The target is a CdiI immunity protein domain-containing protein from Clostridia.

Target sequence: MKEKLTILYNYLKNNDHMQDANRIAKILDEYDKNGDLSELSIKKIKAMCNPRYLGNLYIKEFPDPYKWWNFLAEIKKSIE

Starting nanobody, numbered sequentially along the chain: AVQLQASGGGFVQPGGSLRLSCAASGFTGDILSMGWFRQAPGKEREFVSAIIVARGYLYYADSVKGRFTISRDNSKNTVYLQMNSLRAEDTATYYCAALVYFPDYDRMIMYWGQGTQVTVSS

Folding the sequences together gives this model.
Amino acid sequence: MKEKLTILYNYLKNNDHMQDANRIAKILDEYDKNGDLSELSIKKIKAMCNPRYLGNLYIKEFPDPYKWWNFLAEIKKSIE
Amino acid sequence: AVQLQASGGGFVQPGGSLRLSCAASGFTGDILSMGWFRQAPGKEREFVSAIIVARGYLYYADSVKGRFTISRDNSKNTVYLQMNSLRAEDTATYYCAALVYFPDYDRMIMYWGQGTQVTVSS
Repeated sequence: MKEKLTILYNYLKNNDHMQDANRIAKILDEYDKNGDLSELSIKKIKAMCNPRYLGNLYIKEFPDPYKWWNFLAEIKKSIE
Repeated sequence: AVQLQASGGGFVQPGGSLRLSCAASGFTGDILSMGWFRQAPGKEREFVSAIIVARGYLYYADSVKGRFTISRDNSKNTVYLQMNSLRAEDTATYYCAALVYFPDYDRMIMYWGQGTQVTVSS
């Protein structure tokens, strides 16, 4: 979980999606402090990993946007 | 019934141009993207280009950057691929694709057209 969220953070940061990157950073800070994620943070991750939210972003490391959507879906599945 | 109608393929000499179009109808979900894939004989289907509908972001495979341009018309349900400076390696069947999101079910479904042949021969 932490590894996938860290990767997500780096993709967002590397593409100047800083508002979304900062939201992930706050969740990673919570995970580091508590050793787990709250139900609220899980809900936030699910909402962000939505095709209408993060799925609509340009991510230069993914020249195929369908692979980006698959990555977001994998994150969403891993928290359920 | 969901339909993707692709057209505009044909035979062209190297350095020539073609414009593909793809009209979408019958969708009840949210179209997230429309785009193009291609498949040459004996090769796997490969990504060519896509437009992300909500934000208008344009994606291109490295092999077509600078030569191909994807666009979408004001009707929102037709996408075009302008192919310039065509080469023999661009010869393939070109497939229109649409990714549709159904928010009530939290599902994404990829729809495919029947393809249109592009042949670039020296």

All structures here are computer models, and every effect on binding is predicted from them rather than measured.

With A50W, the binder is expected to bind about as tightly as before. The small CDR2 alanine rests against target Y66, whereas tryptophan meets target Y58 and P65 in a shifted pose. New contacts form elsewhere, but binder S33 loses its hydrogen bond to target Y66, and binder L32 and S33 leave target W69. Gains and losses appear to cancel, and the starting design remains the parent sequence.

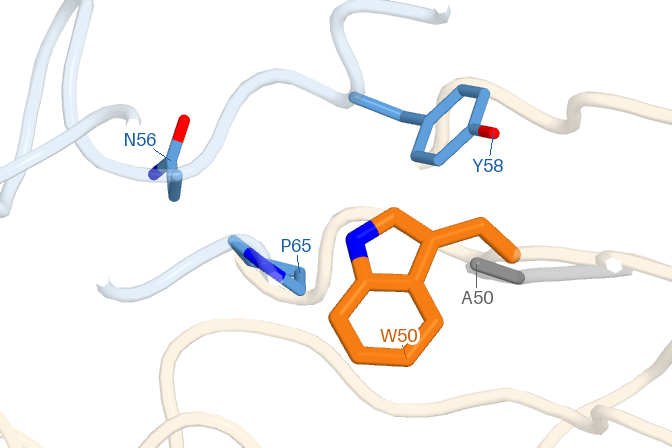
A50W near target N56, Y58 and P65, with the old binder laid onto the new pose (old side chain gray, new orange, target residues blue). Dashes in these pictures mark polar contacts in a single prediction; the text counts only contacts that most of the models share.

The model suggests that L32G+Y59F leaves affinity about where it was. In CDR2, phenylalanine preserves the contacts with target Y58, P63 and P65, so the tyrosine hydroxyl seems dispensable. In CDR1, glycine gives up most of leucine's contact with target P51 and W69. Binder S33 and Y101 lose their hydrogen bonds, perhaps offset by new backbone bonds to target Y66. Neither mutation is kept.

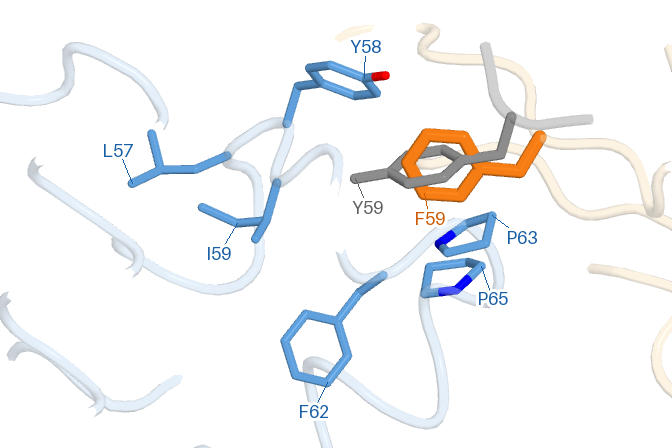
Y59F beside target Y58, P63 and P65.

After I52T+Y59I+L99V, the binder is predicted to hold the target more loosely than the parent sequence does. In the parent, CDR2 residues I52 and Y59 and CDR3 residue L99 cover a patch that includes target P65, Y66 and W69. Each replacement is smaller and may cover it less well, but the mutant cannot be placed reliably, and no single mutation can be blamed.

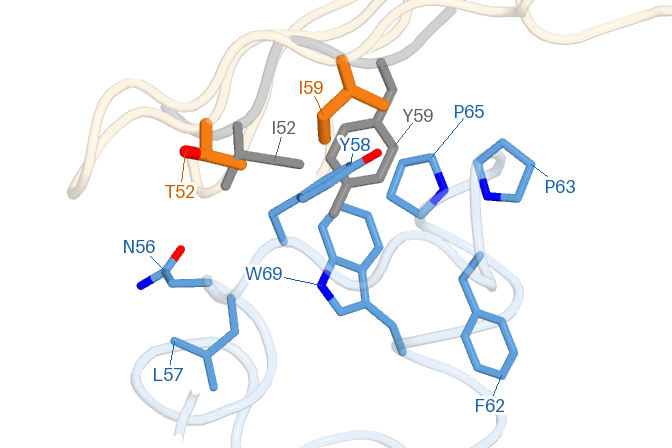
Y59I and I52T with target Y58, P63, P65 and W69.

In silico, the affinity of the M110D mutant declines relative to the parent sequence. This CDR3 methionine lies against the ring of target Y66. No dependable pose emerges with aspartate, whose short, charged side chain is probably a poor partner for an aromatic surface.

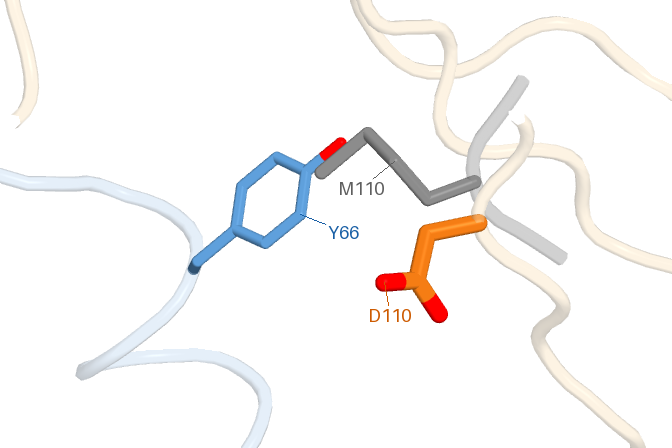
M110D next to target Y66.

With the parent sequence as the baseline, Y57E keeps predicted affinity about level. The CDR2 tyrosine contacts target L57 and Y58, while glutamate only grazes Y58. A new hydrogen bond from binder R55 to the backbone of target N56 may compensate. The parent is unchanged.

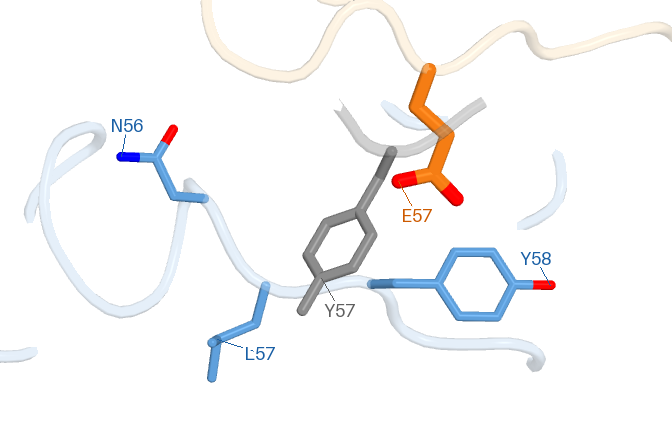
Y57E alongside target N56, L57 and Y58.

Computed affinity following D30Y+Y57R+L58A is roughly maintained. In CDR1, tyrosine replaces a salt bridge to target R52 with packing, while binder P103 loses contact with that arginine. In CDR2, R57 still reaches target Y58, and binder position 58 makes no consistent contact in either form. The salt bridge thus seems replaceable, although this mutant is not adopted.

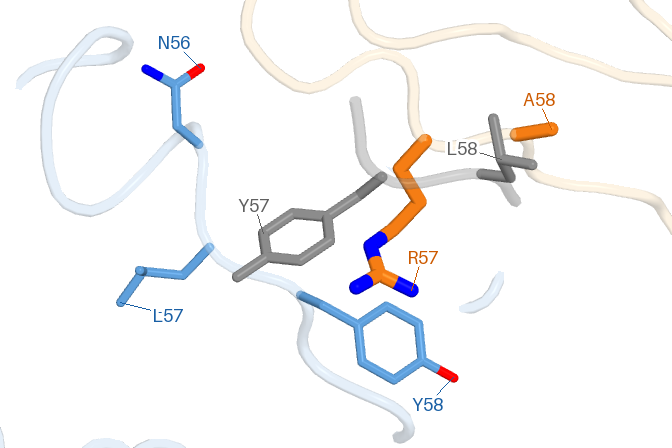
Y57R and L58A with target N56, L57 and Y58.

With D30Q+S33V+A54N, the binder is expected to bind less tightly. The mutations remove the charge that pairs with target R52 and the CDR1 hydroxyl that bonds to target Y66, and they enlarge a CDR2 residue near target N56. The missing hydroxyl is a plausible cause, but the pose is uncertain and the effects cannot be separated.

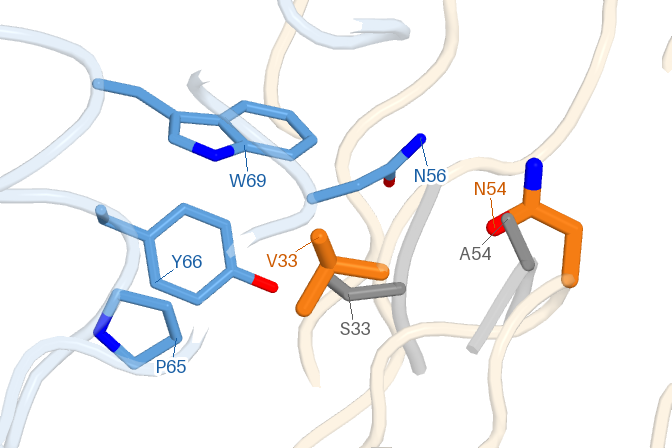
S33V and A54N with target N56, P65, Y66 and W69.

The model suggests that M34F leaves affinity higher than before. This CDR1 residue hardly meets target Y66 as either methionine or phenylalanine, but the backbone of neighboring binder G35 gains a hydrogen bond to it. The ring may therefore act indirectly, by adjusting the nanobody's own structure. This mutant becomes the parent sequence.

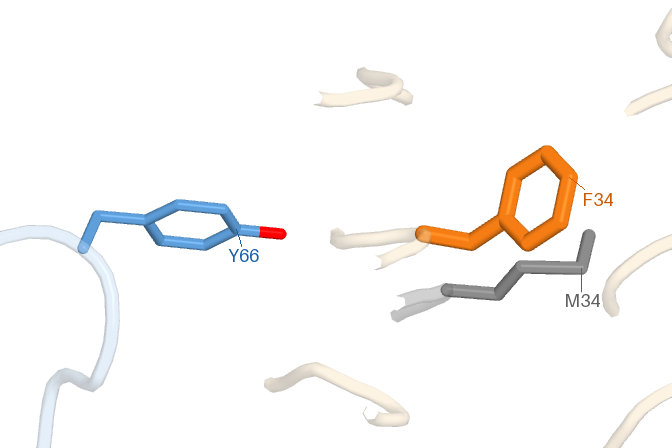
M34F and target Y66.

After D30G+L99M, the modelled binder holds the target more tightly than the parent sequence does. Glycine gives up the salt bridge to target R52, and the backbone bond from binder G35 also disappears. Methionine contacts target Y66 and W69, as leucine does. Its flexible chain may fit these rings better, but the contacts do not explain the gain or show which mutation supplies it. Both are carried forward.

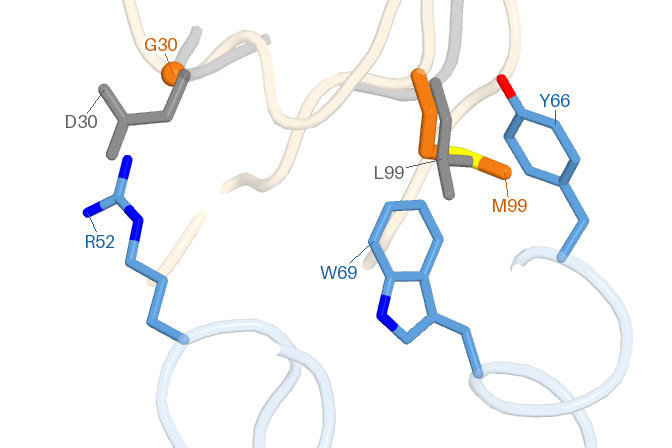
L99M and D30G with target R52, Y66 and W69.

In silico, the affinity of the I52R+M108Y mutant falls far below that of the parent sequence. Binder I52 and CDR3 residue M108 both lie against target W69, and touch target P65 and P51, respectively. A long, charged side chain and a rigid ring may be hard to accommodate together here, though no trustworthy pose is available to confirm this.

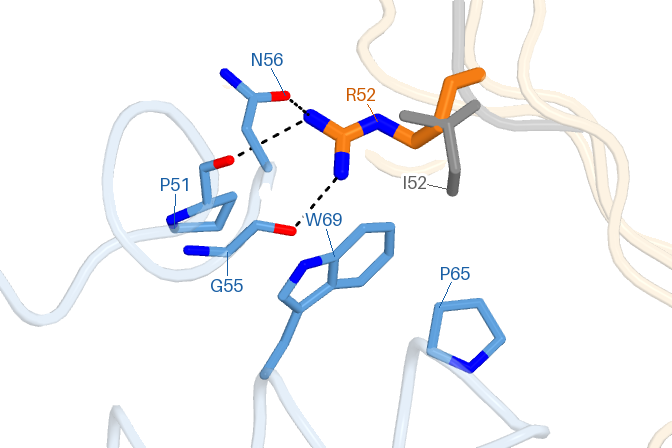
Binder mutation I52R near target N56, P65 and W69.

Relative to the parent sequence, R55T raises predicted affinity. Both residues at this CDR2 position lean against target N56, so the contacts offer no clear explanation. The shorter threonine might lose less freedom on binding, or removing the positive charge might help. R55T joins the parent sequence.

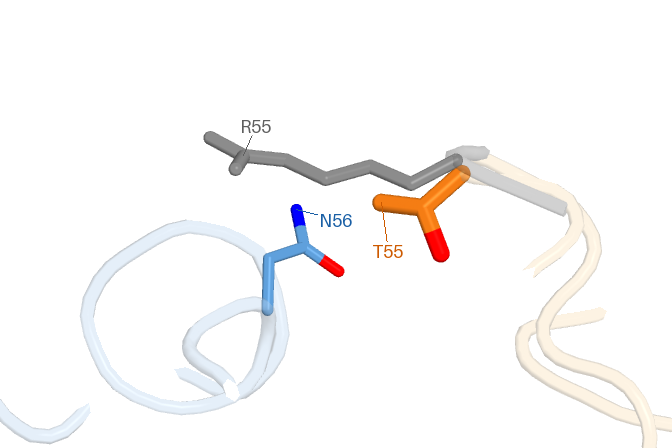
R55T beside target N56.

Computed affinity following F34I+A54S+Y57W decreases. Serine gains a hydrogen bond to target N56, but tryptophan fails to keep the tyrosine's contact with target Y58. Isoleucine, still only skimming target Y66, replaces the phenylalanine that helped earlier. Either loss could outweigh the new bond.

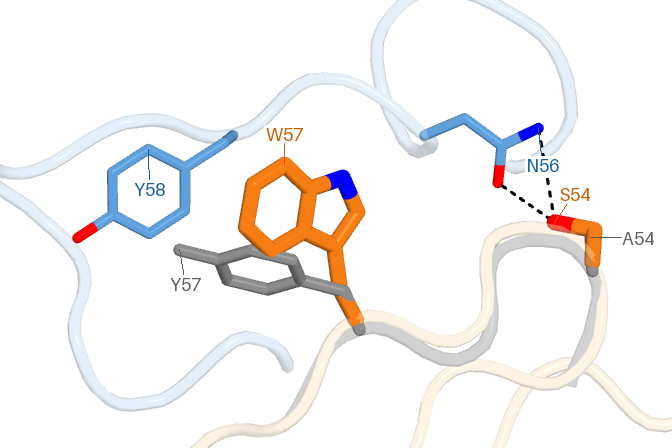
Y57W and A54S with target N56 and Y58.

With M108R, the binder is expected to bind far less tightly. Methionine sits against target P51 and W69, whereas arginine ends up at target P65, hydrogen-bonded to the backbone of target F62. This relocation suggests that, in the present parent sequence, the charged side chain cannot settle into methionine's site.

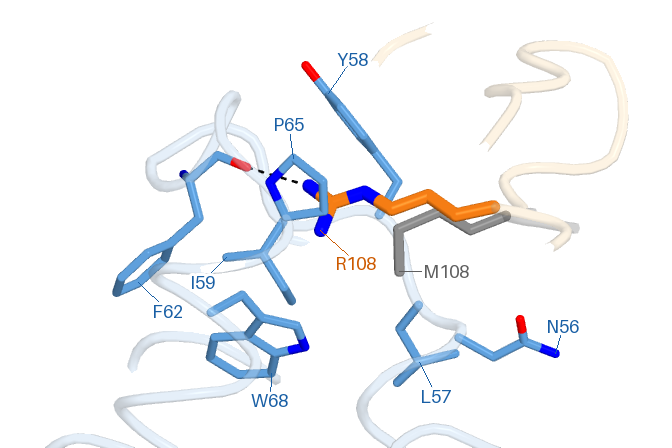
M108R near target F62 and P65, with the old binder laid onto the new pose.

The model suggests that S33G leaves affinity much lower than before. Serine touches target Y66 and W69 and forms a hydrogen bond with the tyrosine, while glycine retains only a faint contact with W69. The effect spreads: binder A50 parts from target Y66, and binder Y101 loses its hydrogen bond to target N50.

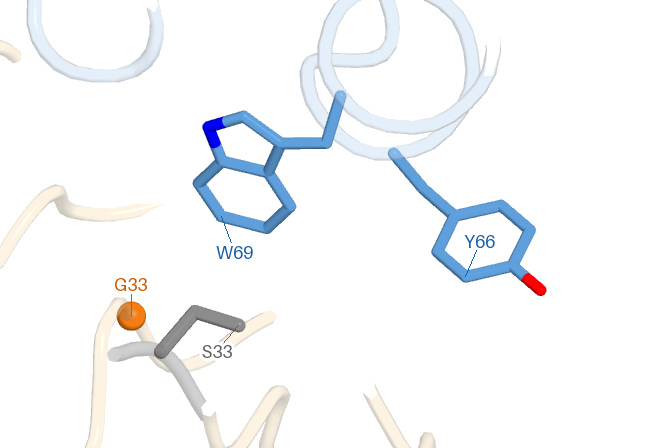
S33G beside target Y66 and W69.

After S33A, the binder is predicted to hold the target far more loosely than the parent sequence does. Alanine keeps contact with target W69, but target Y66 again loses both the hydrogen bond and its contact with binder A50. Because alanine is essentially serine without the hydroxyl, this points to that group, rather than glycine's flexibility alone, as the important factor.

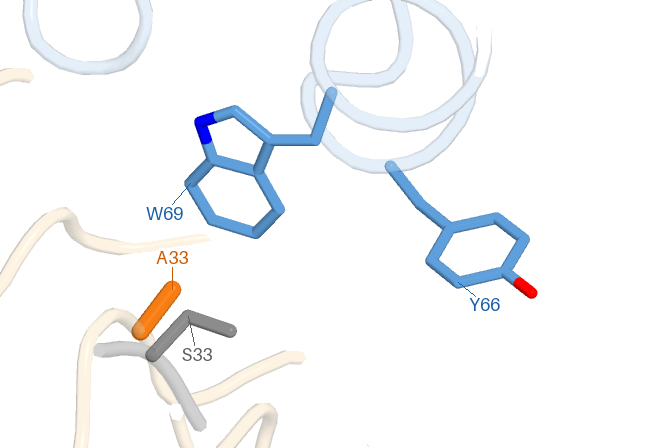
S33A beside target Y66 and W69.

In silico, the affinity of the L32Y+I52T+Y101E mutant declines sharply. In the parent sequence, L32 and I52 provide nonpolar contacts around target W69, while Y101 in CDR3 bonds to target N50 and lies along P51 and R52. Crowding at position 32 or lost packing at the other sites could be responsible, but the model finds no convincing arrangement for the complex.

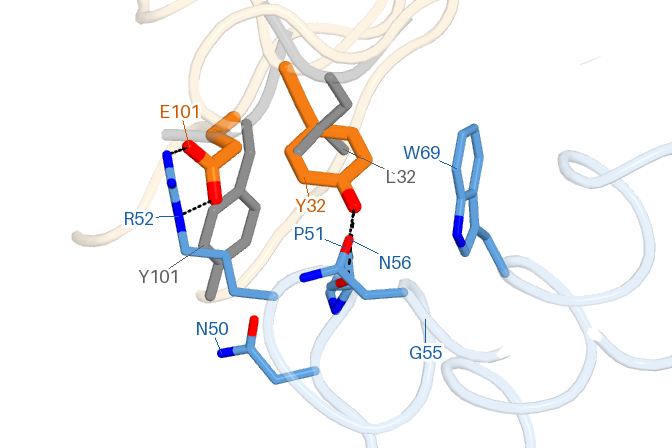
L32Y and Y101E with target N50, P51, R52 and W69.

With the parent sequence as the baseline, I52V+R107E+M108R raises predicted affinity. Valine keeps contact with target W69 but releases P65, and binder position 107 has no steady target partner before or after. Binder R108 now occupies methionine's place against target P51 and W69 and adds a hydrogen bond to target N70. Since M108R alone is strongly unfavorable in the same parent, its effect evidently depends on one or both companions. Valine might make room, or the adjacent glutamate might balance the added charge. All three mutations are kept.

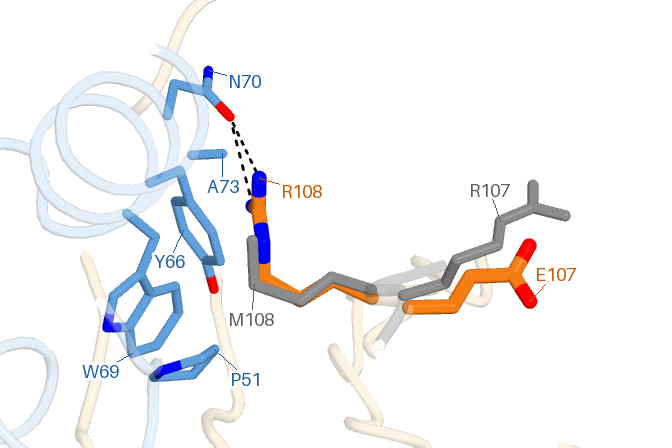
M108R and R107E with target P51, W69 and N70.

Computed affinity following S33M decreases greatly. Methionine cannot reproduce serine's hydrogen bond to target Y66, and it probably crowds the space beside target W69, although its placement is unresolved. Smaller and larger replacements alike thus fare badly, consistent with a need for the hydroxyl. Serine stays.

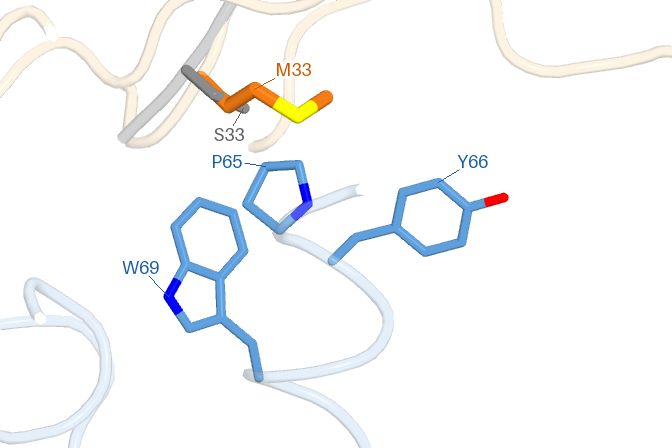
S33M near target P65, Y66 and W69.

The best design overall carries D30G+M34F+I52V+R55T+L99M+R107E+M108R and is predicted to bind far more tightly than the starting nanobody.

Final sequence: AVQLQASGGGFVQPGGSLRLSCAASGFTGGILSFGWFRQAPGKEREFVSAIVVATGYLYYADSVKGRFTISRDNSKNTVYLQMNSLRAEDTATYYCAAMVYFPDYDERIMYWGQGTQVTVSS

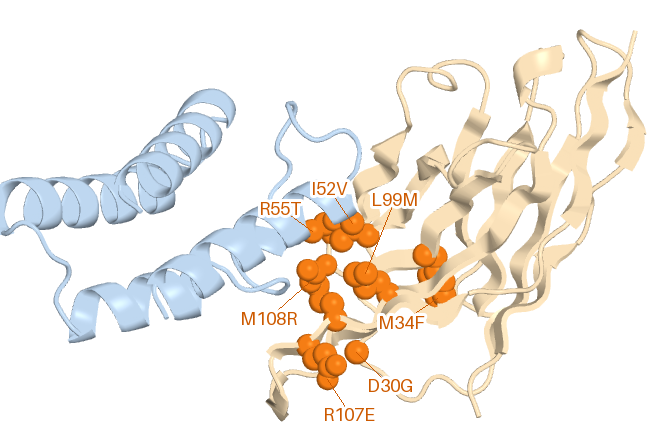
The final complex, with the target pale blue, the binder pale orange and side chains that differ from the start as orange spheres.

The predictions favor a binder that closely surrounds target Y66 and W69 and the nearby P51 and P65. The clearest preference is for serine at binder position 33, small and able to hydrogen-bond to target Y66. Around it, binder L32, A50, V52, M99 and M110 supply nonpolar surface, joined by framework residues F37 and F47. Farther out, binder Y59 and Y101 provide aromatic contacts, and binder D106 pairs with target K76. Phenylalanine is favored at binder position 34 and threonine at 55, while arginine at 108 is favored only in the mutant that also carries V52 and E107. Binder positions 30 and 57 are more permissive, and the salt bridge to target R52 appears unnecessary. The predictions argue against replacing S33, shrinking several packing residues at once, or introducing charge beside the target's Y66 and W69 without surroundings that accommodate it.